The target was the ISAs1 family transposase from Enterobacterales.

Target sequence: MELKKLMEHISIIPDYRQAWKVEHKLSDILLLTICAVISGAESWEDIEDFGETHLDFLKQYGDFENGIPVPDTIARVVSCISPAQFHECFINW

Starting minibinder sequence: NIREEKIELGKRAARFALKESGSKELAARLMGAVERLEKKSPKLTDKEFFQMHHVIMIAIYVSMKIEISAQQ

Predicted starting complex, target first:
């Protein structure tokens, strides 16, 4: 399953946030963001709209019991991912 | 100009994903994302541009890995 492999790989990316304070894990936010961009999302608001429209699909692969994060959360979390850490992760994949 | 360098990097990555994946639709969607960012670039702050470029590059790299695995 391609998305299962995606989740396995993105789950090793460090999440700087305190786990008890977050509604959505980094891996779940990345799952949402990647699927939306592939589907034509052009903005953080488009990514949120994709998530709400495809919630049942996303729940098959991630934890979205708290719904879809707001656009500012999506942008903030993705912006904190180090490009160097991400590149190294995919080189080793 | 840094933005132009980032756009060209994205276009090259999307073209490479076509060769690696064999999926014309996926590659076209990835190229489209880069081209839409290029078109929006004058309306974006540096923060907005580089954040979206980062997301697009992530999507491209992941798409190459998924397609390679599916072909096996």

All structures, and every gain, loss or retention of binding, were computed rather than measured.

## Mutant 1: I66L

The mutation I66L changed the branching of a side chain in binder helix 3 that rested against target E2. Predicted affinity was essentially unchanged, and the starting design remained the current lead. Leucine touched target L6 instead, apparently an even trade for a side chain of the same size.

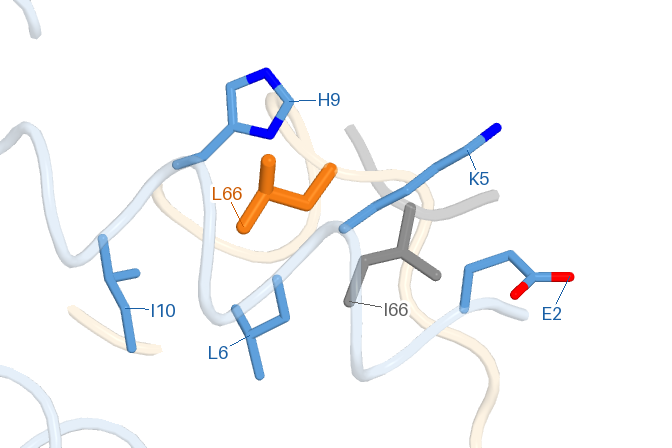
Binder mutation I66L, with the old side chain in gray, the new one in orange, and target E2, K5, L6, H9 and I10 in blue. Dashes in these pictures mark polar contacts in a single prediction; the description keeps to bonds found in a majority of the models.

## Mutant 2: A59F

In helix 3, A59F put an aromatic ring in place of a methyl group that touched target V37. The mutant ranked worse and was dropped. It could not be placed reliably on the target, so its contacts were unknown, but the ring may have been too large for the space.

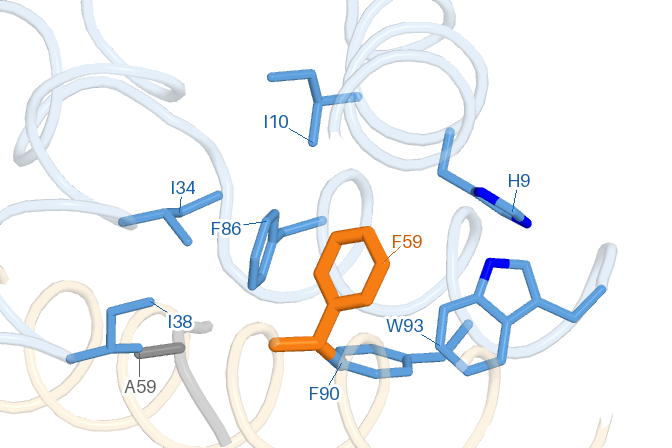
Binder mutation A59F, shown with target residues including I34, I38 and F86.

## Mutant 3: R29H

R29H replaced a helix 2 arginine that lay against target I38 and hydrogen-bonded to its backbone. Predicted affinity decreased, so arginine stayed. The modelled complex was too uncertain to interpret, although a short, rigid histidine might reach I38 less easily.

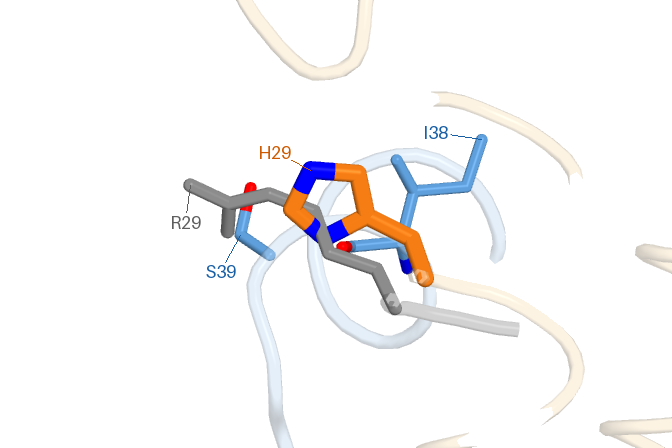
Binder mutation R29H, with target I38 and S39.

## Mutant 4: Y61R

Y61R exchanged a helix 3 tyrosine, packed against target F86, for arginine. The ranking held steady and the current lead was retained. Arginine kept the F86 contact and hydrogen-bonded to target H87, while binder I66 gained contact with target H9. These additions may have merely offset the loss of aromatic packing.

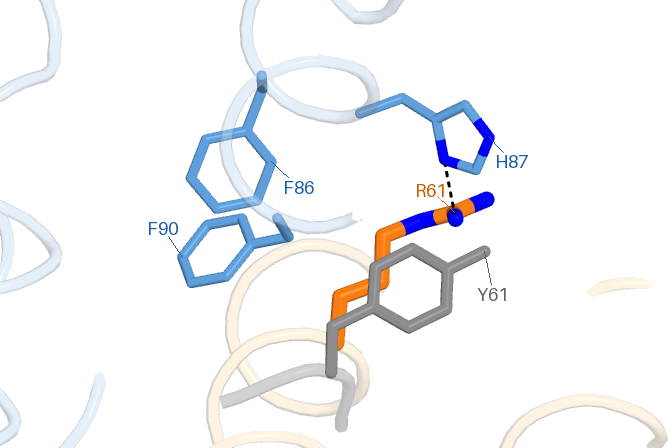
Binder mutation Y61R, with target F86, H87 and F90.

## Mutant 5: I66A

I66A trimmed the helix 3 isoleucine beside target E2 to a methyl group. Predicted affinity increased greatly, and this mutant became the current lead.

Alanine settled against target K5 and L6. Elsewhere, binder A13 and F16 met target W93 and binder M57 met target F90, while binder K65 lost both of those partners and binder Q51 left target W44. Such widespread changes suggested that removing bulk let the binder seat differently, bringing helix 1 into the interface.

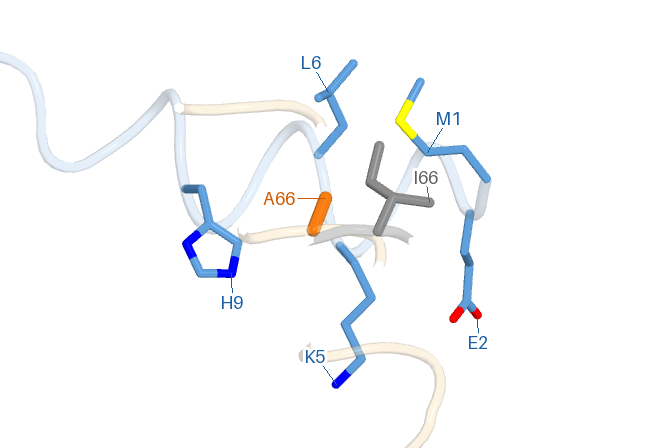
Binder mutation I66A, with target M1, E2, K5, L6 and H9.

## Mutant 6: L26M

On the I66A background, L26M altered a helix 2 leucine that only grazed target I38. This mutant ranked worse and was set aside. Methionine found no lasting partner, although binder E67 gained contact with target M1. The contacts did not readily explain the decline.

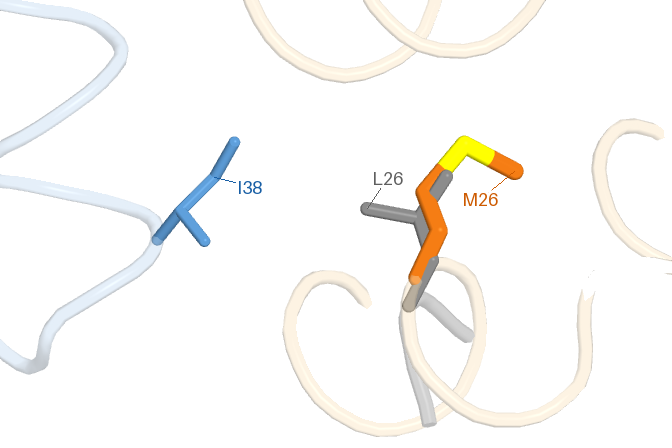
Binder mutation L26M, with target I38.

## Mutant 7: L30F

L30F enlarged another helix 2 leucine in marginal contact with target I38. Predicted affinity decreased, and leucine was kept. The ring did pack against I38, but binder I60 lost contact with target W93. Accommodating phenylalanine may have shifted the helices at a cost greater than the local gain.

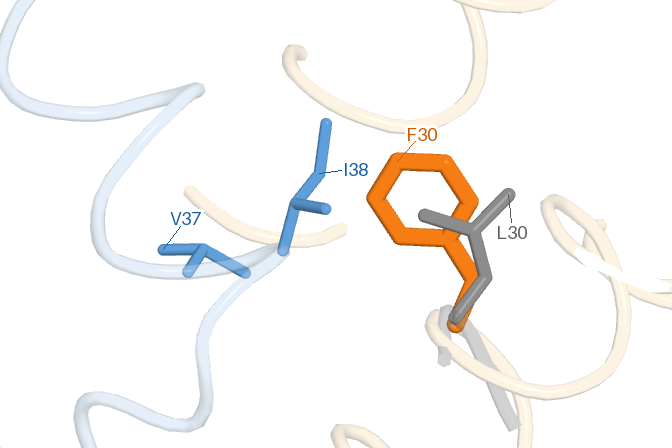
Binder mutation L30F, with target V37 and I38.

## Mutant 8: R36I

R36I removed the charge from a helix 2 residue lying against target G40 and E42. With no appreciable change in ranking, the current lead stood. Isoleucine touched the same two loop residues, suggesting that positive charge was dispensable here despite the acidic neighbour.

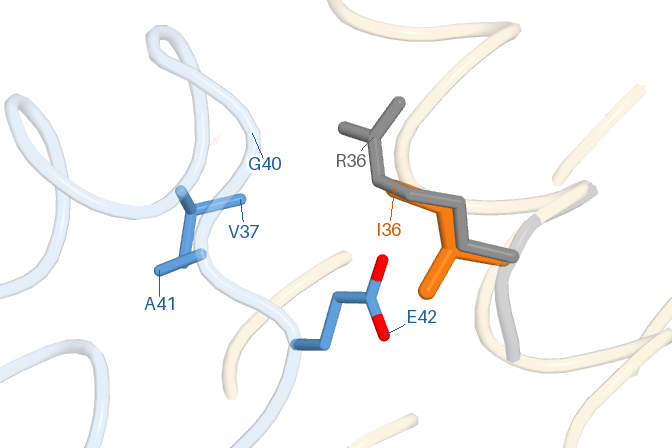
Binder mutation R36I, with target V37, G40, A41 and E42.

## Mutant 9: M57I

M57I introduced a branched side chain where a helix 3 methionine touched target F90 and W93. Predicted affinity stayed level, and the mutation was not adopted. Isoleucine contacted target H87 and F90, binder F16 gained F90, and binder I60 switched from W93 to F90. Hydrophobic packing seemed to be redistributed without net benefit.

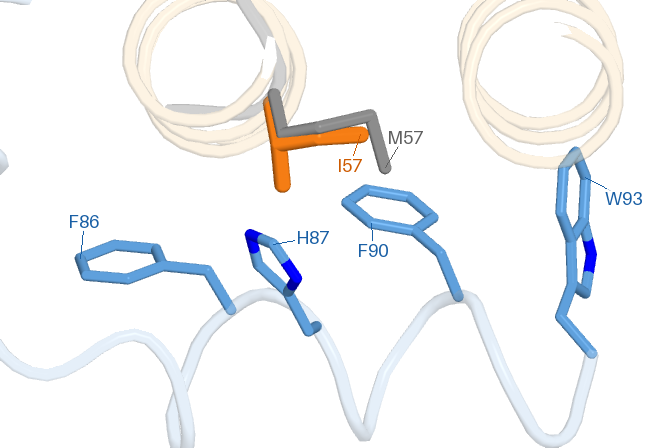
Binder mutation M57I, with target F86, H87, F90 and W93.

## Mutant 10: V62F

V62F enlarged a helix 3 valine that contacted target L6, H9 and I34. The mutant ranked better, making I66A/V62F the current lead.

The ring kept target H9 and I34 and exchanged L6 for I10 and I13. Binder Q51, M52 and I58 gained contacts with target W44, E42 and I34, respectively, although Q51 stopped packing against target S79. Phenylalanine probably filled a largely hydrophobic recess that valine was too short to occupy fully.

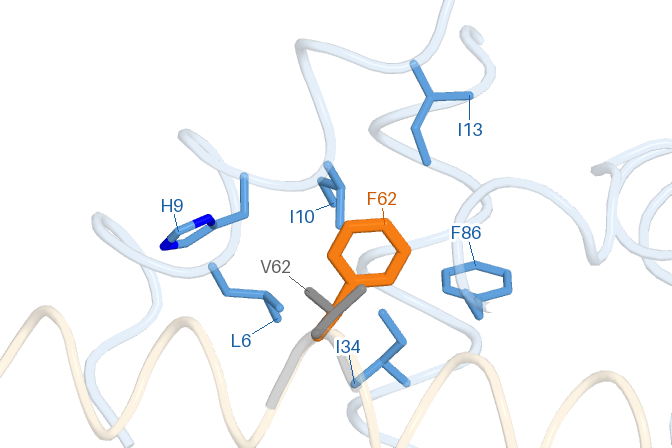
Binder mutation V62F, with target L6, H9, I10, I13, I34 and F86.

## Mutant 11: A33G

A33G deleted a helix 2 methyl group that brushed target V37. The mutant ranked alongside the current lead and did not replace it. Glycine made no persistent contact. Binder H54 and M57 picked up target V78 and H87, respectively, while binder E67 lost its hydrogen bond to the backbone of target M1. The methyl group appeared to contribute little.

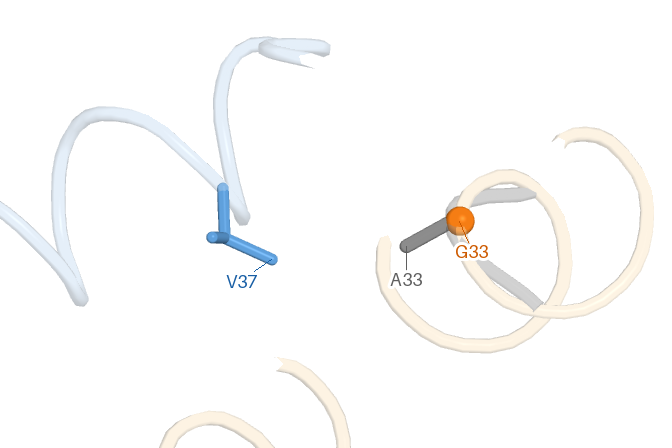
Binder mutation A33G, with target V37.

## Mutant 12: F16V

In helix 1, F16V shrank a residue that leaned on target W93. Predicted affinity was much the same, so phenylalanine remained. Valine touched target F90 and W93, binder L9 reached target H87 and I91, and binder R12 hydrogen-bonded to the I91 backbone. A closer approach of helix 1 may have compensated for the missing ring.

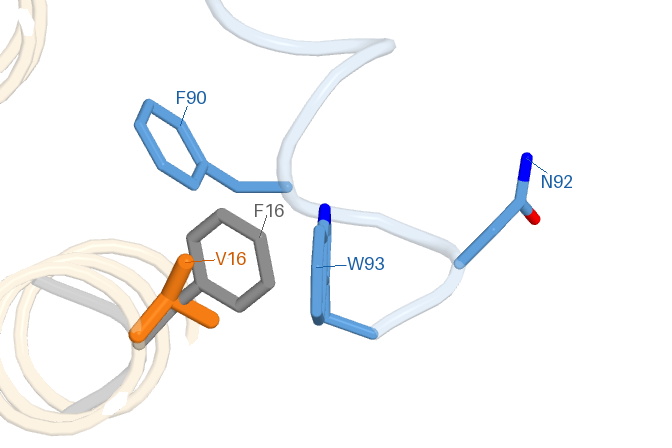
Binder mutation F16V, with target F90, N92 and W93.

## Mutant 13: L9I

L9I altered a helix 1 leucine in glancing contact with target F90. The ranking hardly moved, and the mutation was not carried forward. Isoleucine had no consistent target partner, while binder I60 gained contact with F90. The position seemed too peripheral for this conservative change to matter.

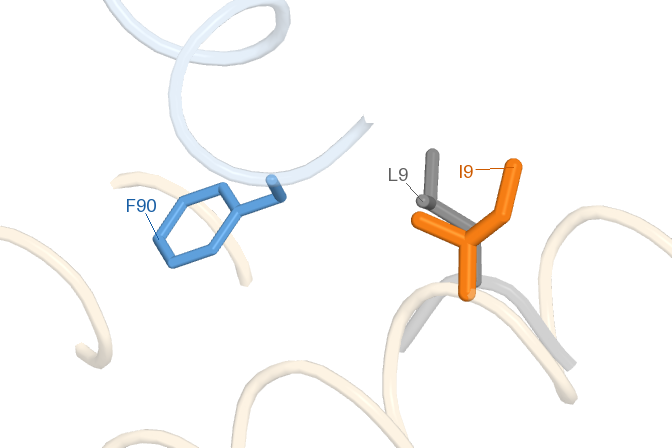
Binder mutation L9I, with target F90.

## Mutant 14: R29I

R29I replaced the helix 2 arginine that, in the current lead, packed against target I38 without the earlier hydrogen bond. Predicted affinity was preserved, and the current lead stayed. Isoleucine maintained the I38 contact, binder Q51 gained a hydrogen bond to target W44, and binder R36 lost target G40. Aliphatic packing may have been sufficient here, something histidine, tested on the starting design, would supply less well.

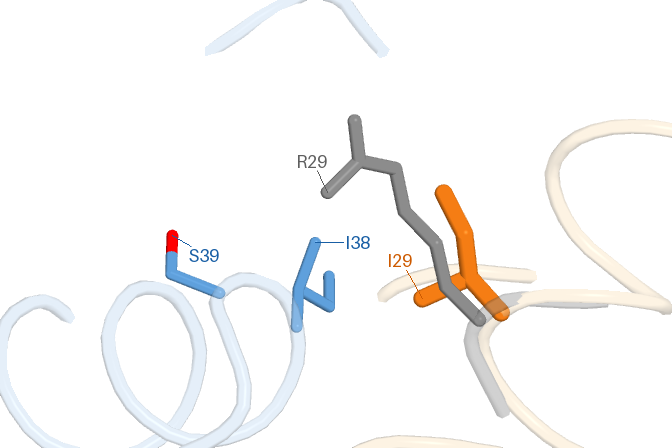
Binder mutation R29I, with target I38 and S39.

## Mutant 15: A66Y

A66Y placed a phenol ring where the helix 3 alanine contacted target M1, K5 and L6. Predicted affinity decreased sharply, and alanine was retained.

Tyrosine touched target K5, L6 and H9 and hydrogen-bonded to H9, and new packing appeared elsewhere, including binder F62 against target L6. However, binder K65 lost its packing and backbone hydrogen bond with H9, and binder I58 lost target I81. As with isoleucine and leucine at this position, bulk probably prevented the seating that alanine allowed.

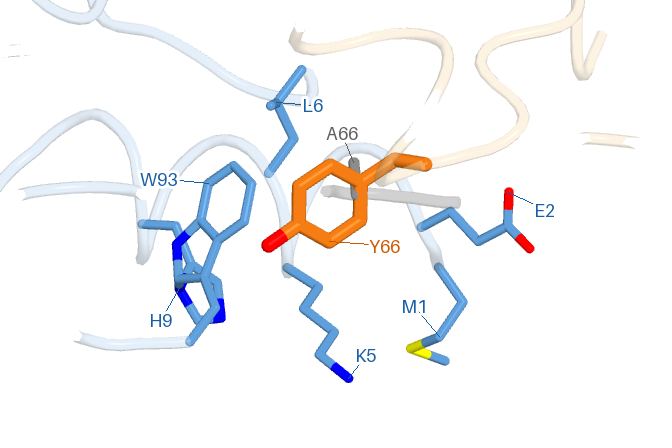
Binder mutation A66Y, with target M1, E2, K5, L6, H9 and W93.

## Mutant 16: V55L

V55L lengthened a helix 3 side chain nestled among target T33, W44 and V78. The mutant ranked about equally and was not adopted. Leucine kept those partners and added target V37, while binder H54 gained V78. Binder K40 lost its salt bridge to target E42, and binder M52 and I58 lost target E42 and I34, respectively. The gains and losses plausibly cancelled.

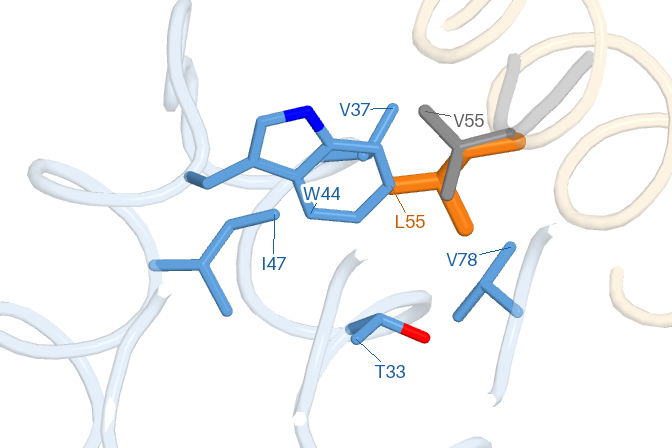
Binder mutation V55L, with target T33, V37, W44, I47 and V78.

## The final design and the target's preferences

The best design was I66A/V62F, which ranked far better than the start and had a confidently predicted interface.

Final sequence: NIREEKIELGKRAARFALKESGSKELAARLMGAVERLEKKSPKLTDKEFFQMHHVIMIAIYFSMKAEISAQQ

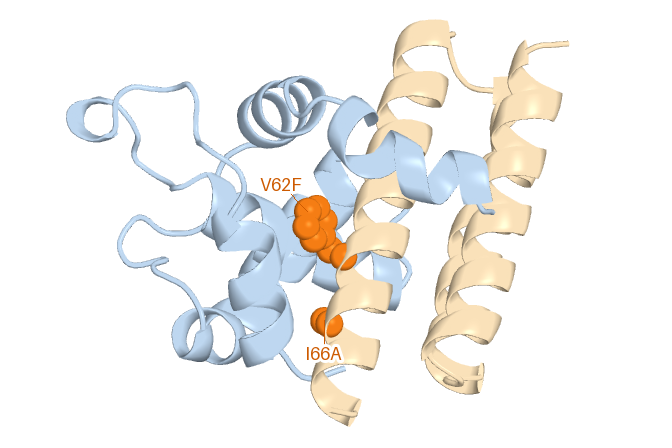
The final complex, with the target in pale blue, the binder in pale orange, and the side chains from I66A/V62F as orange spheres.

The predictions favored an interface carried by binder helix 3, above all with a small residue at 66 against target M1, K5 and L6, and a large hydrophobic ring at 62 against target H9, I10, I13 and I34. Valine or leucine at binder 55 suited the patch around target W44, and alanine was preferred to phenylalanine at binder 59. Binder I58 and Y61 covered target F86, though arginine also served at 61. Binder Q51 and H54 added hydrogen bonds to target S79 and the I81 backbone, but neither was varied.

The flanks were more permissive, accepting arginine or isoleucine at binder 29 and 36, and phenylalanine or valine at 16. The predictions disfavored bulk at binder 59 and 66, histidine at 29, methionine at 26 and phenylalanine at 30. They favored added size only where the target appeared to have room for it.